Engineer: The target is an acyl-CoA thioesterase from Actinomycetes: MPSFDLPHLVGFEETNLVGNVYFVNYFRWQGRCREMFLKEKAPGVLDEIAHDLKLFTIKCECEYFAEVTAFDQLSIRMSLVDLTQTQIEFQFAYVKIDEKDETEHLIARGRQRVACMRGDGEQAKPARVPECLRQALEPYKAA

The starting minibinder is: DRTITYENGSEEEALRVLREMQAVLATASRARLVLDFERGTATVVFESESEAGPVTVVGEFPLANFERAVERAMRQ

In silico complex, binder last:
């Protein structure tokens, strides 16, 4: 399955006193994966964001299957599941890589839906996904 | 009777639910969290154990209440 992969080593600051990762950090990792994708695969979008383009997160979700603790090596794998004129939906597989033999364990699954908007405040309206972003996303279609 | 539901839950209810979800993840098969920025809600679903056996917790909270609960749960 084609995906944009973000390696992430879990830090102490991402865990609670008993050593488990705070659930909301999974959403921060979704955001980091998205911004690294833009930087590496669609840098032209960053110029548009500097002007008036907004990538507004409509909804994000995560389903958790297993504990994650400090120093776990993760691979956060982002794929495209829907692309309309104005919206993008990503899915995420959160994979723990065993440090001994590199076997992979799916520990969580996520989704994020994003709307492209332009304009200020109450006048903001849906905007087309920029062509450079649409092209950069195409290789990552899950189906 | 086998489902505990929170609708339009308070910040205190969200904090209890977050702490419960965190505590049972090691033993629960699944937990789910949804943040819906259009509706302004957070939804939590997981299974927990009670004196009368397993229960499903389903909580829906105003996002502002949930965000404040998260900040309190993560307080250093």
């Amino acid at each position: 399955m084609p995906s944009f992969d973000l390696p992430h080593l879990v830090g102490f600051e991402e865990t609670n006193l008993v050593g488990n990762v705070y659930f909301v950090n999974y959403f921060r990792w979704q955001g980091r994966c998205r911004e690294m994708f833009l930087k590496e695969k669609a840098p032209g979008v960053l110029d548009e964001i500097a002007h008036d383009l907004k990538l507004f997160t409509i909804k994000c979700e995560c389903e958790y299957f297993a504990e994650v603790t400090a120093f776990d090596q993760l691979s956060i794998r982002m794929s495209l599941v829907d692309l309309t004129q104005t919206q993008i939906e990503f899915q995420f597989a959160y994979v723990k890589i065993d440090e001994k033999d590199e076997t992979e364990h799916l520990i969580a699954r996520g989704r994020q839906r994003v709307a492209c908007m332009r304009g200020d405040g109450e006048q903001a309206k849906p905007a087309r996904v920029p062509e450079c972003l649409r092209q950069a996303l195409e290789p990552y279609k899950a189906a | 009777d086998r489902t505990i539901t929170y609708e339009n839950g308070s910040e205190e209810e969200a904090l209890r639910v977050l702490r419960e979800m965190q505590a049972v993840l090691a033993t629960a098969s699944r937990a789910r969290l949804v943040l819906d920025f259009e509706r302004g809600t957070a939804t939590v679903v997981f299974e927990s154990e009670s004196e009368a056996g397993p229960v499903t917790v389903v909580g829906e909270f105003p996002l502002a209440n949930f965000e404040r609960a998260v900040e309190r749960a993560m307080r250093q």

Where does it sit?

Analyst: Binder strand 2 pairs with the target strand running from T57 to Y64, through backbone hydrogen bonds. The binder's helices cover a neighboring hydrophobic patch around target Y22, F23 and V24. All structures and binding effects here are computed estimates that only experiments could confirm.

Engineer: The first mutant combines R32E and M74I. Binder R32, on strand 2, forms a salt bridge with target E61, and M74, on helix 2, packs against target Y22.

Analyst: It is level with the starting design by the score, so the start remains the running best. E32 puts a negative charge beside E61, and I74 has no lasting target contact. Both changes look costly, so perhaps neither original contact contributes much.

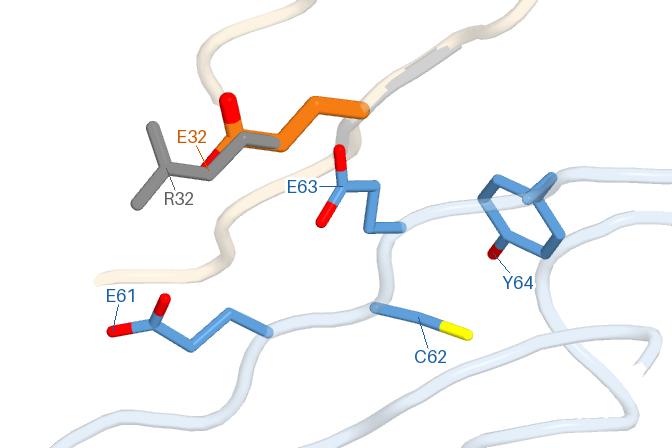
R32E near target E61, C62, E63 and Y64, with the old side chain gray, the new one orange and target residues blue. Each close-up shows one of several predicted models, with close polar atoms joined by dashes; the description keeps to bonds found in a majority of the models.

Engineer: What about R30N with L35F? Binder loop residue R30 pairs with target E63 and touches F65. L35, on strand 2, packs against target F27 and C60 and shares backbone hydrogen bonding with C60.

Analyst: The score hardly moves, and neither mutation is kept. N30 still touches F65 but gives up the salt bridge, while F35 preserves the leucine's contacts. That hydrophobic spot seems to have room for a ring.

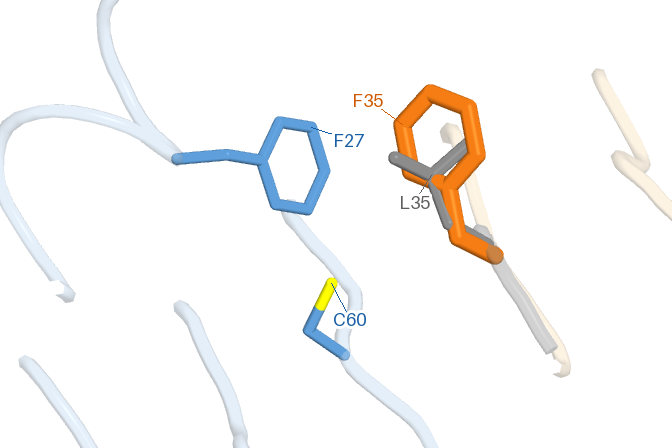
L35F beside target F27 and C60.

Engineer: V58I changes a residue on binder strand 4 with no regular target contact.

Analyst: It ties with the running best. Isoleucine makes no steady contact either, so the extra carbon probably goes unnoticed at the interface.

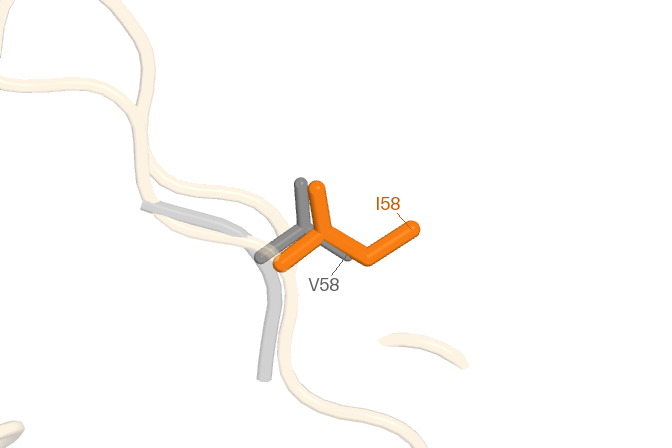
V58I, with no target residue near enough to draw.

Engineer: Take L33Y with L35V, both on strand 2. Binder L33 packs against target F27 and Y64, its backbone bonded to C62, and L35 lies against F27 and C60.

Analyst: This mutant is inferior by the score. Y33 adds target F23, but V35 no longer reaches F27. Binder Q22 and L25 also lose F23, and F37 loses C60. The tyrosine may displace helix 1, or the valine may leave a gap; the pair doesn't separate these possibilities.

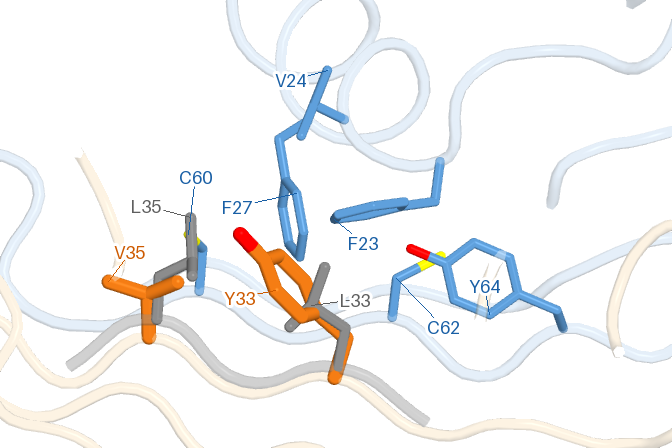
L33Y and L35V among target F23, V24, F27, C60, C62 and Y64.

Engineer: And A28G? That alanine sits in the binder loop before strand 2, without consistent target contact.

Analyst: By the score it is superior, and it becomes the running best. G28 has no consistent contact either, so contacts don't explain the gain. Glycine allows backbone angles that alanine disfavors, which might ease the turn into the strand.

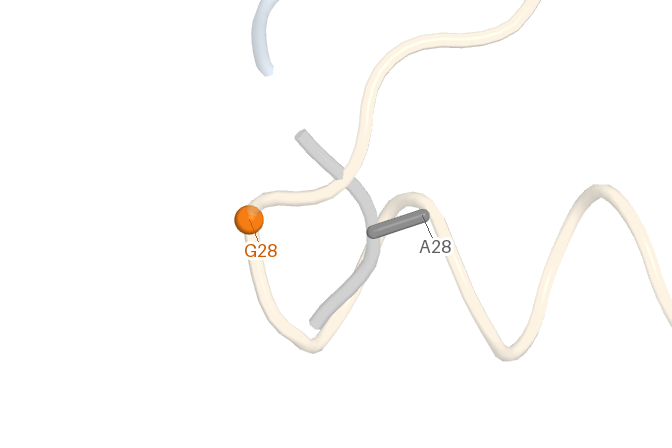
A28G, with no target residue close enough to show.

Engineer: On that background, consider M21I with L35F. Binder M21, on helix 1, rests on target F23, and L35 on F27 and C60.

Analyst: The pair is inferior to the running best by the score. Both new residues keep those contacts, while binder L18 and L33 pick up F23 and L33 lets go of Y64. The packing apparently rearranges, but the loss can't be assigned to either mutation.

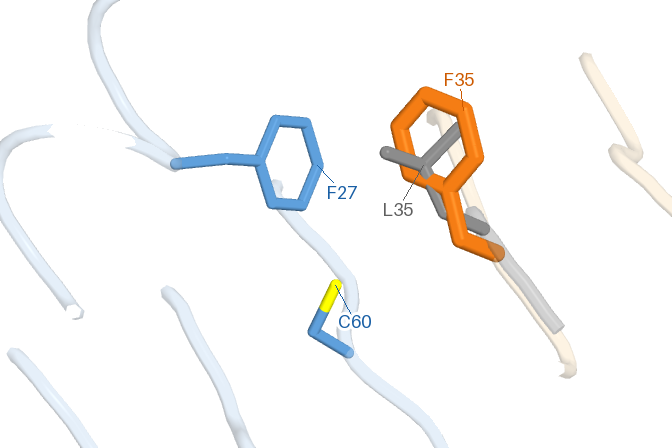
L35F with target F27 and C60.

Engineer: Next come D1G and L35P. Binder D1, at the chain's start, has no stable target contact. L35 has its F27 and C60 packing and its backbone bonding to C60.

Analyst: That is far inferior by the score. G1 stays uninvolved, while P35 loses F27 and C60 and only grazes target T57 and I58. Proline lacks the amide hydrogen used in strand pairing, making it the likely cause, though it isn't tested alone.

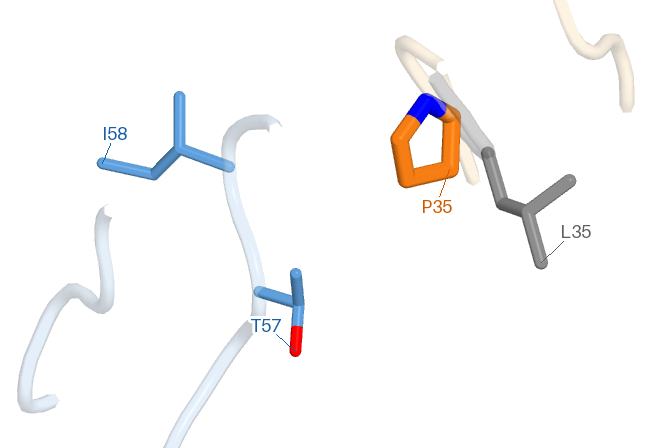
L35P near target T57 and I58, with the old binder overlaid on the new pose.

Engineer: How does D36E fare? Binder D36, at the end of strand 2, just brushes target I58 and K59.

Analyst: It comes out inferior by the score. E36 gains a salt bridge with K59, and helix 1 adds contacts around target Y22 and F23. However, binder F37 loses its packing on T57 and I58, and L33 loses Y64. That hydrophobic packing may be worth more than the new charge pair.

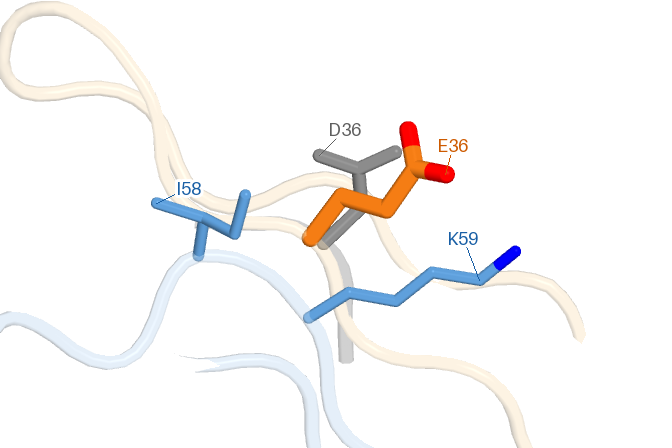
D36E beside target I58 and K59.

Engineer: Then L18A with A73L. Binder L18, on helix 1, only skims target F23. A73, on helix 2, makes a backbone hydrogen bond to target Y22.

Analyst: This combination is superior by the score and is carried forward with G28. A18 packs against F23, and L73 against both Y22 and F23. Binder M21 gains Y64, and Q22 gains Y22 and a hydrogen bond to the V21 backbone, although the R30–E63 bridge and L33–Y64 contact disappear. Trimming one helix while enlarging the other may seat the aromatic rings better, but the credit belongs to the pair.

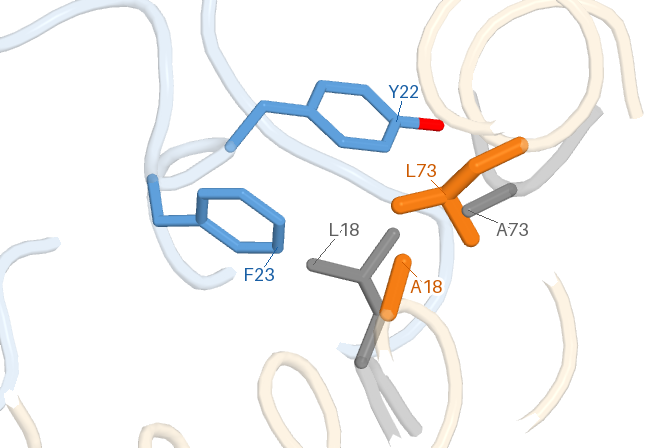
A73L and L18A around target Y22 and F23.

Engineer: What does V34T do? Binder V34, on strand 2, lies against target K59 and E61.

Analyst: The score is essentially unchanged, so valine stays. T34 retains K59 and drops E61. Threonine has a similar branched shape and suits strands, which probably suffices beside these charged side chains.

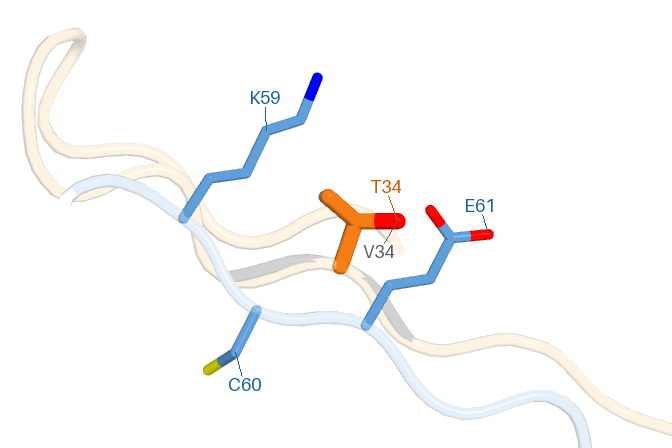
V34T alongside target K59, C60 and E61.

Engineer: Suppose R30Y comes with L73Y. Binder R30 now touches only target F65, and L73 covers Y22 and F23.

Analyst: The mutant matches the running best by the score without replacing it. Y30 hydrogen-bonds to E63 and packs on E63 and F65, while Y73 keeps Y22 but loses F23. A gain and a loss could be cancelling, or both could be minor.

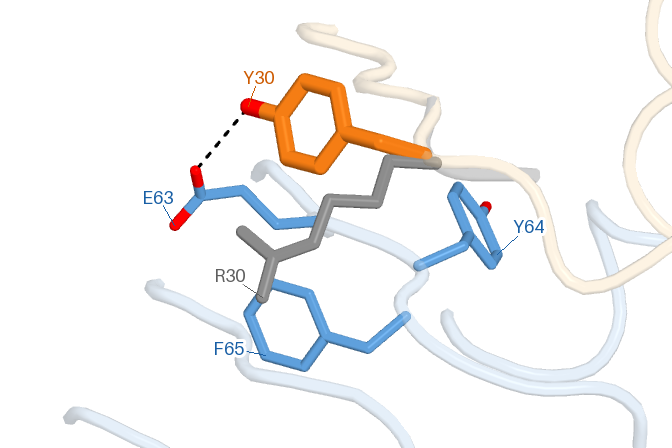
R30Y near target E63, Y64 and F65.

Engineer: And M21I alone, now that binder M21 reaches target Y64 as well as F23?

Analyst: It is about even by the score and isn't adopted. I21 holds only F23, and binder Q22 and L25 slip off that ring. Helix 1 seems to tolerate some repacking, at least on this background.

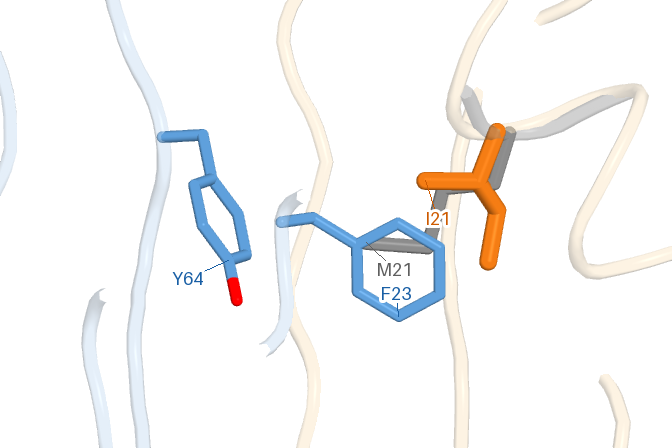
M21I beside target F23 and Y64.

Engineer: Another mutant joins R30Y to D36Y. Binder R30 rests on target F65, and D36 lightly touches I58 and K59.

Analyst: By the score, this one is inferior. Y30 again engages E63 and F65, and Y36 packs on K59, but binder F37 loses I58, M21 loses Y64 and Q22 loses F23. Suspicion falls on Y36, although it isn't isolated: as with glutamate, a larger residue here accompanies reduced F37 packing.

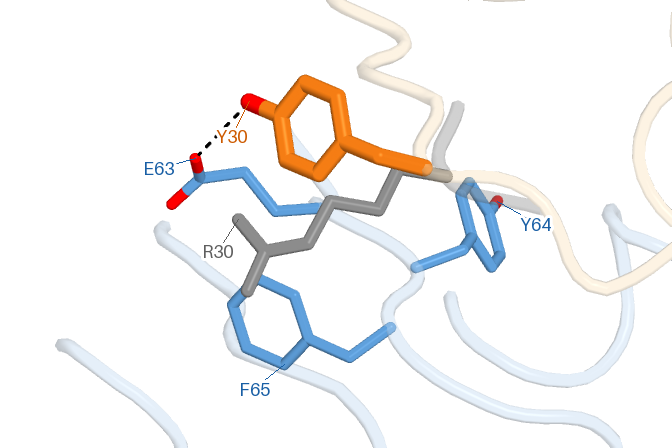
R30Y with target E63, Y64 and F65.

Engineer: F66Y alters a residue on binder helix 2 that packs against target F23.

Analyst: There is no real difference by the score, and F66 stays. Tyrosine keeps the contact, though binder V70 loses F23. The shared ring presumably does the work, with little added by the hydroxyl.

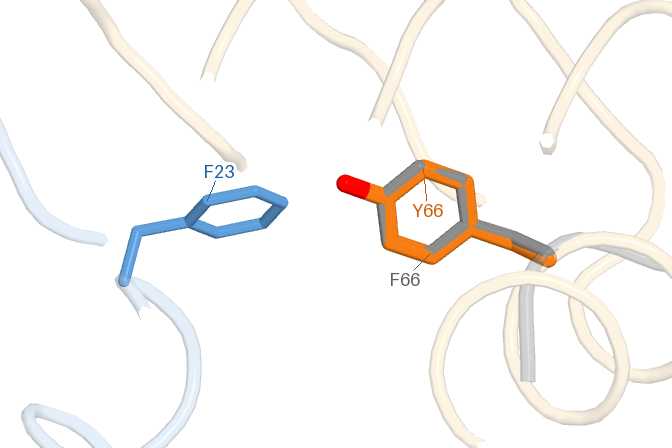
F66Y next to target F23.

Engineer: What of A31F with L33V, on strand 2? Binder A31 bonds to the backbone of target Y64. L33 bonds to the C62 backbone and packs on F23 and F27.

Analyst: The result is inferior by the score. The backbone bonds survive, F31 packs on F23 and Y64, and V33 adds Y64. Yet binder M21 loses Y64, and Q22 and L25 lose F23. The new ring may take space that helix 1 needs, though the shorter valine could also contribute.

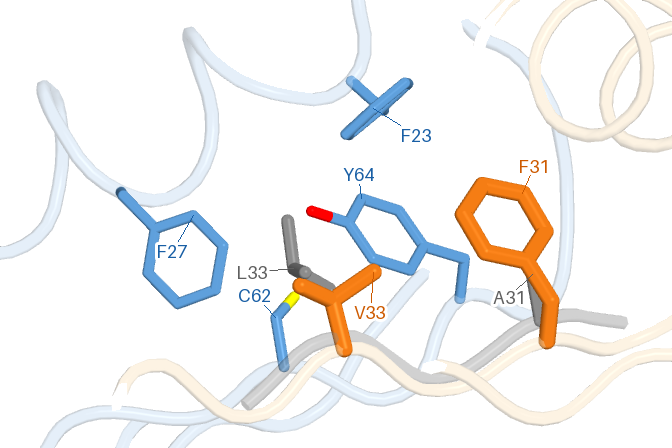
L33V and A31F among target F23, F27, C62 and Y64.

Engineer: Now R32Y with L35F. Binder R32 has its salt bridge to target E61, and L35 its contacts with F27 and C60.

Analyst: They leave the score about where it was. Y32 hydrogen-bonds to E61 and packs on E61 and E63, while F35 again reproduces the leucine's contacts. Position 32 appears not to need a positive charge.

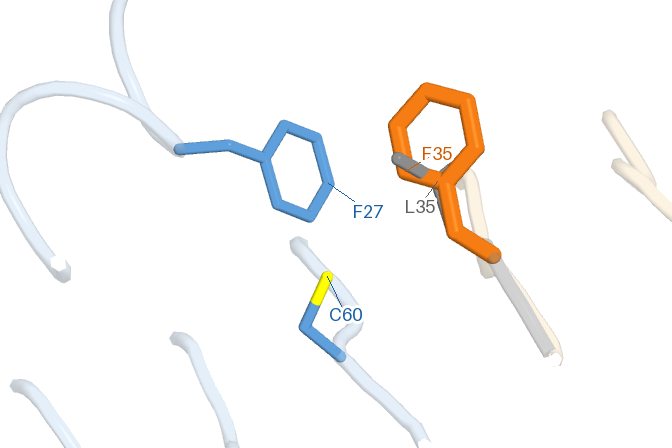
L35F against target F27 and C60.

Engineer: Which design is best overall?

Analyst: The one carrying L18A, A28G and A73L. It is far superior to the start by the score, with a confidently predicted interface: DRTITYENGSEEEALRVAREMQAVLATGSRARLVLDFERGTATVVFESESEAGPVTVVGEFPLANFERAVERLMRQ

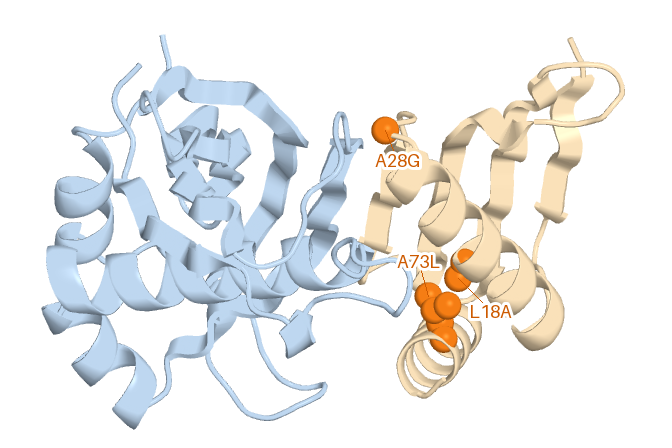
The whole final complex, with the target pale blue, the binder pale orange and side chains that differ from the start as orange spheres.

Engineer: So what does this target want from a binder?

Analyst: The predictions favor an unbroken strand, with binder A31, L33, L35 and F37 bonding to the backbones of target Y64, C62, C60 and I58. They favor leucine at 33 and leucine, or often phenylalanine, at 35 against target F27, with F37 packed on T57, I58 and C60. Glycine is preferred to alanine at loop position 28.

Around target Y22, F23, V24 and Y64, they favor hydrophobic helix faces: binder M21, L25, F66, V70 and M74, plus small A18 paired with larger L73. Binder Q22 supplies hydrogen bonds to the target backbone there.

Positions 30, 32 and 34 appear tolerant, and salt bridges bring no clear predicted benefit. The predictions argue against proline at 35, larger residues at 36, and the pairings L33Y with L35V, A31F with L33V, and M21I with L35F. A new contact seems to be worth little when it displaces the packing around it.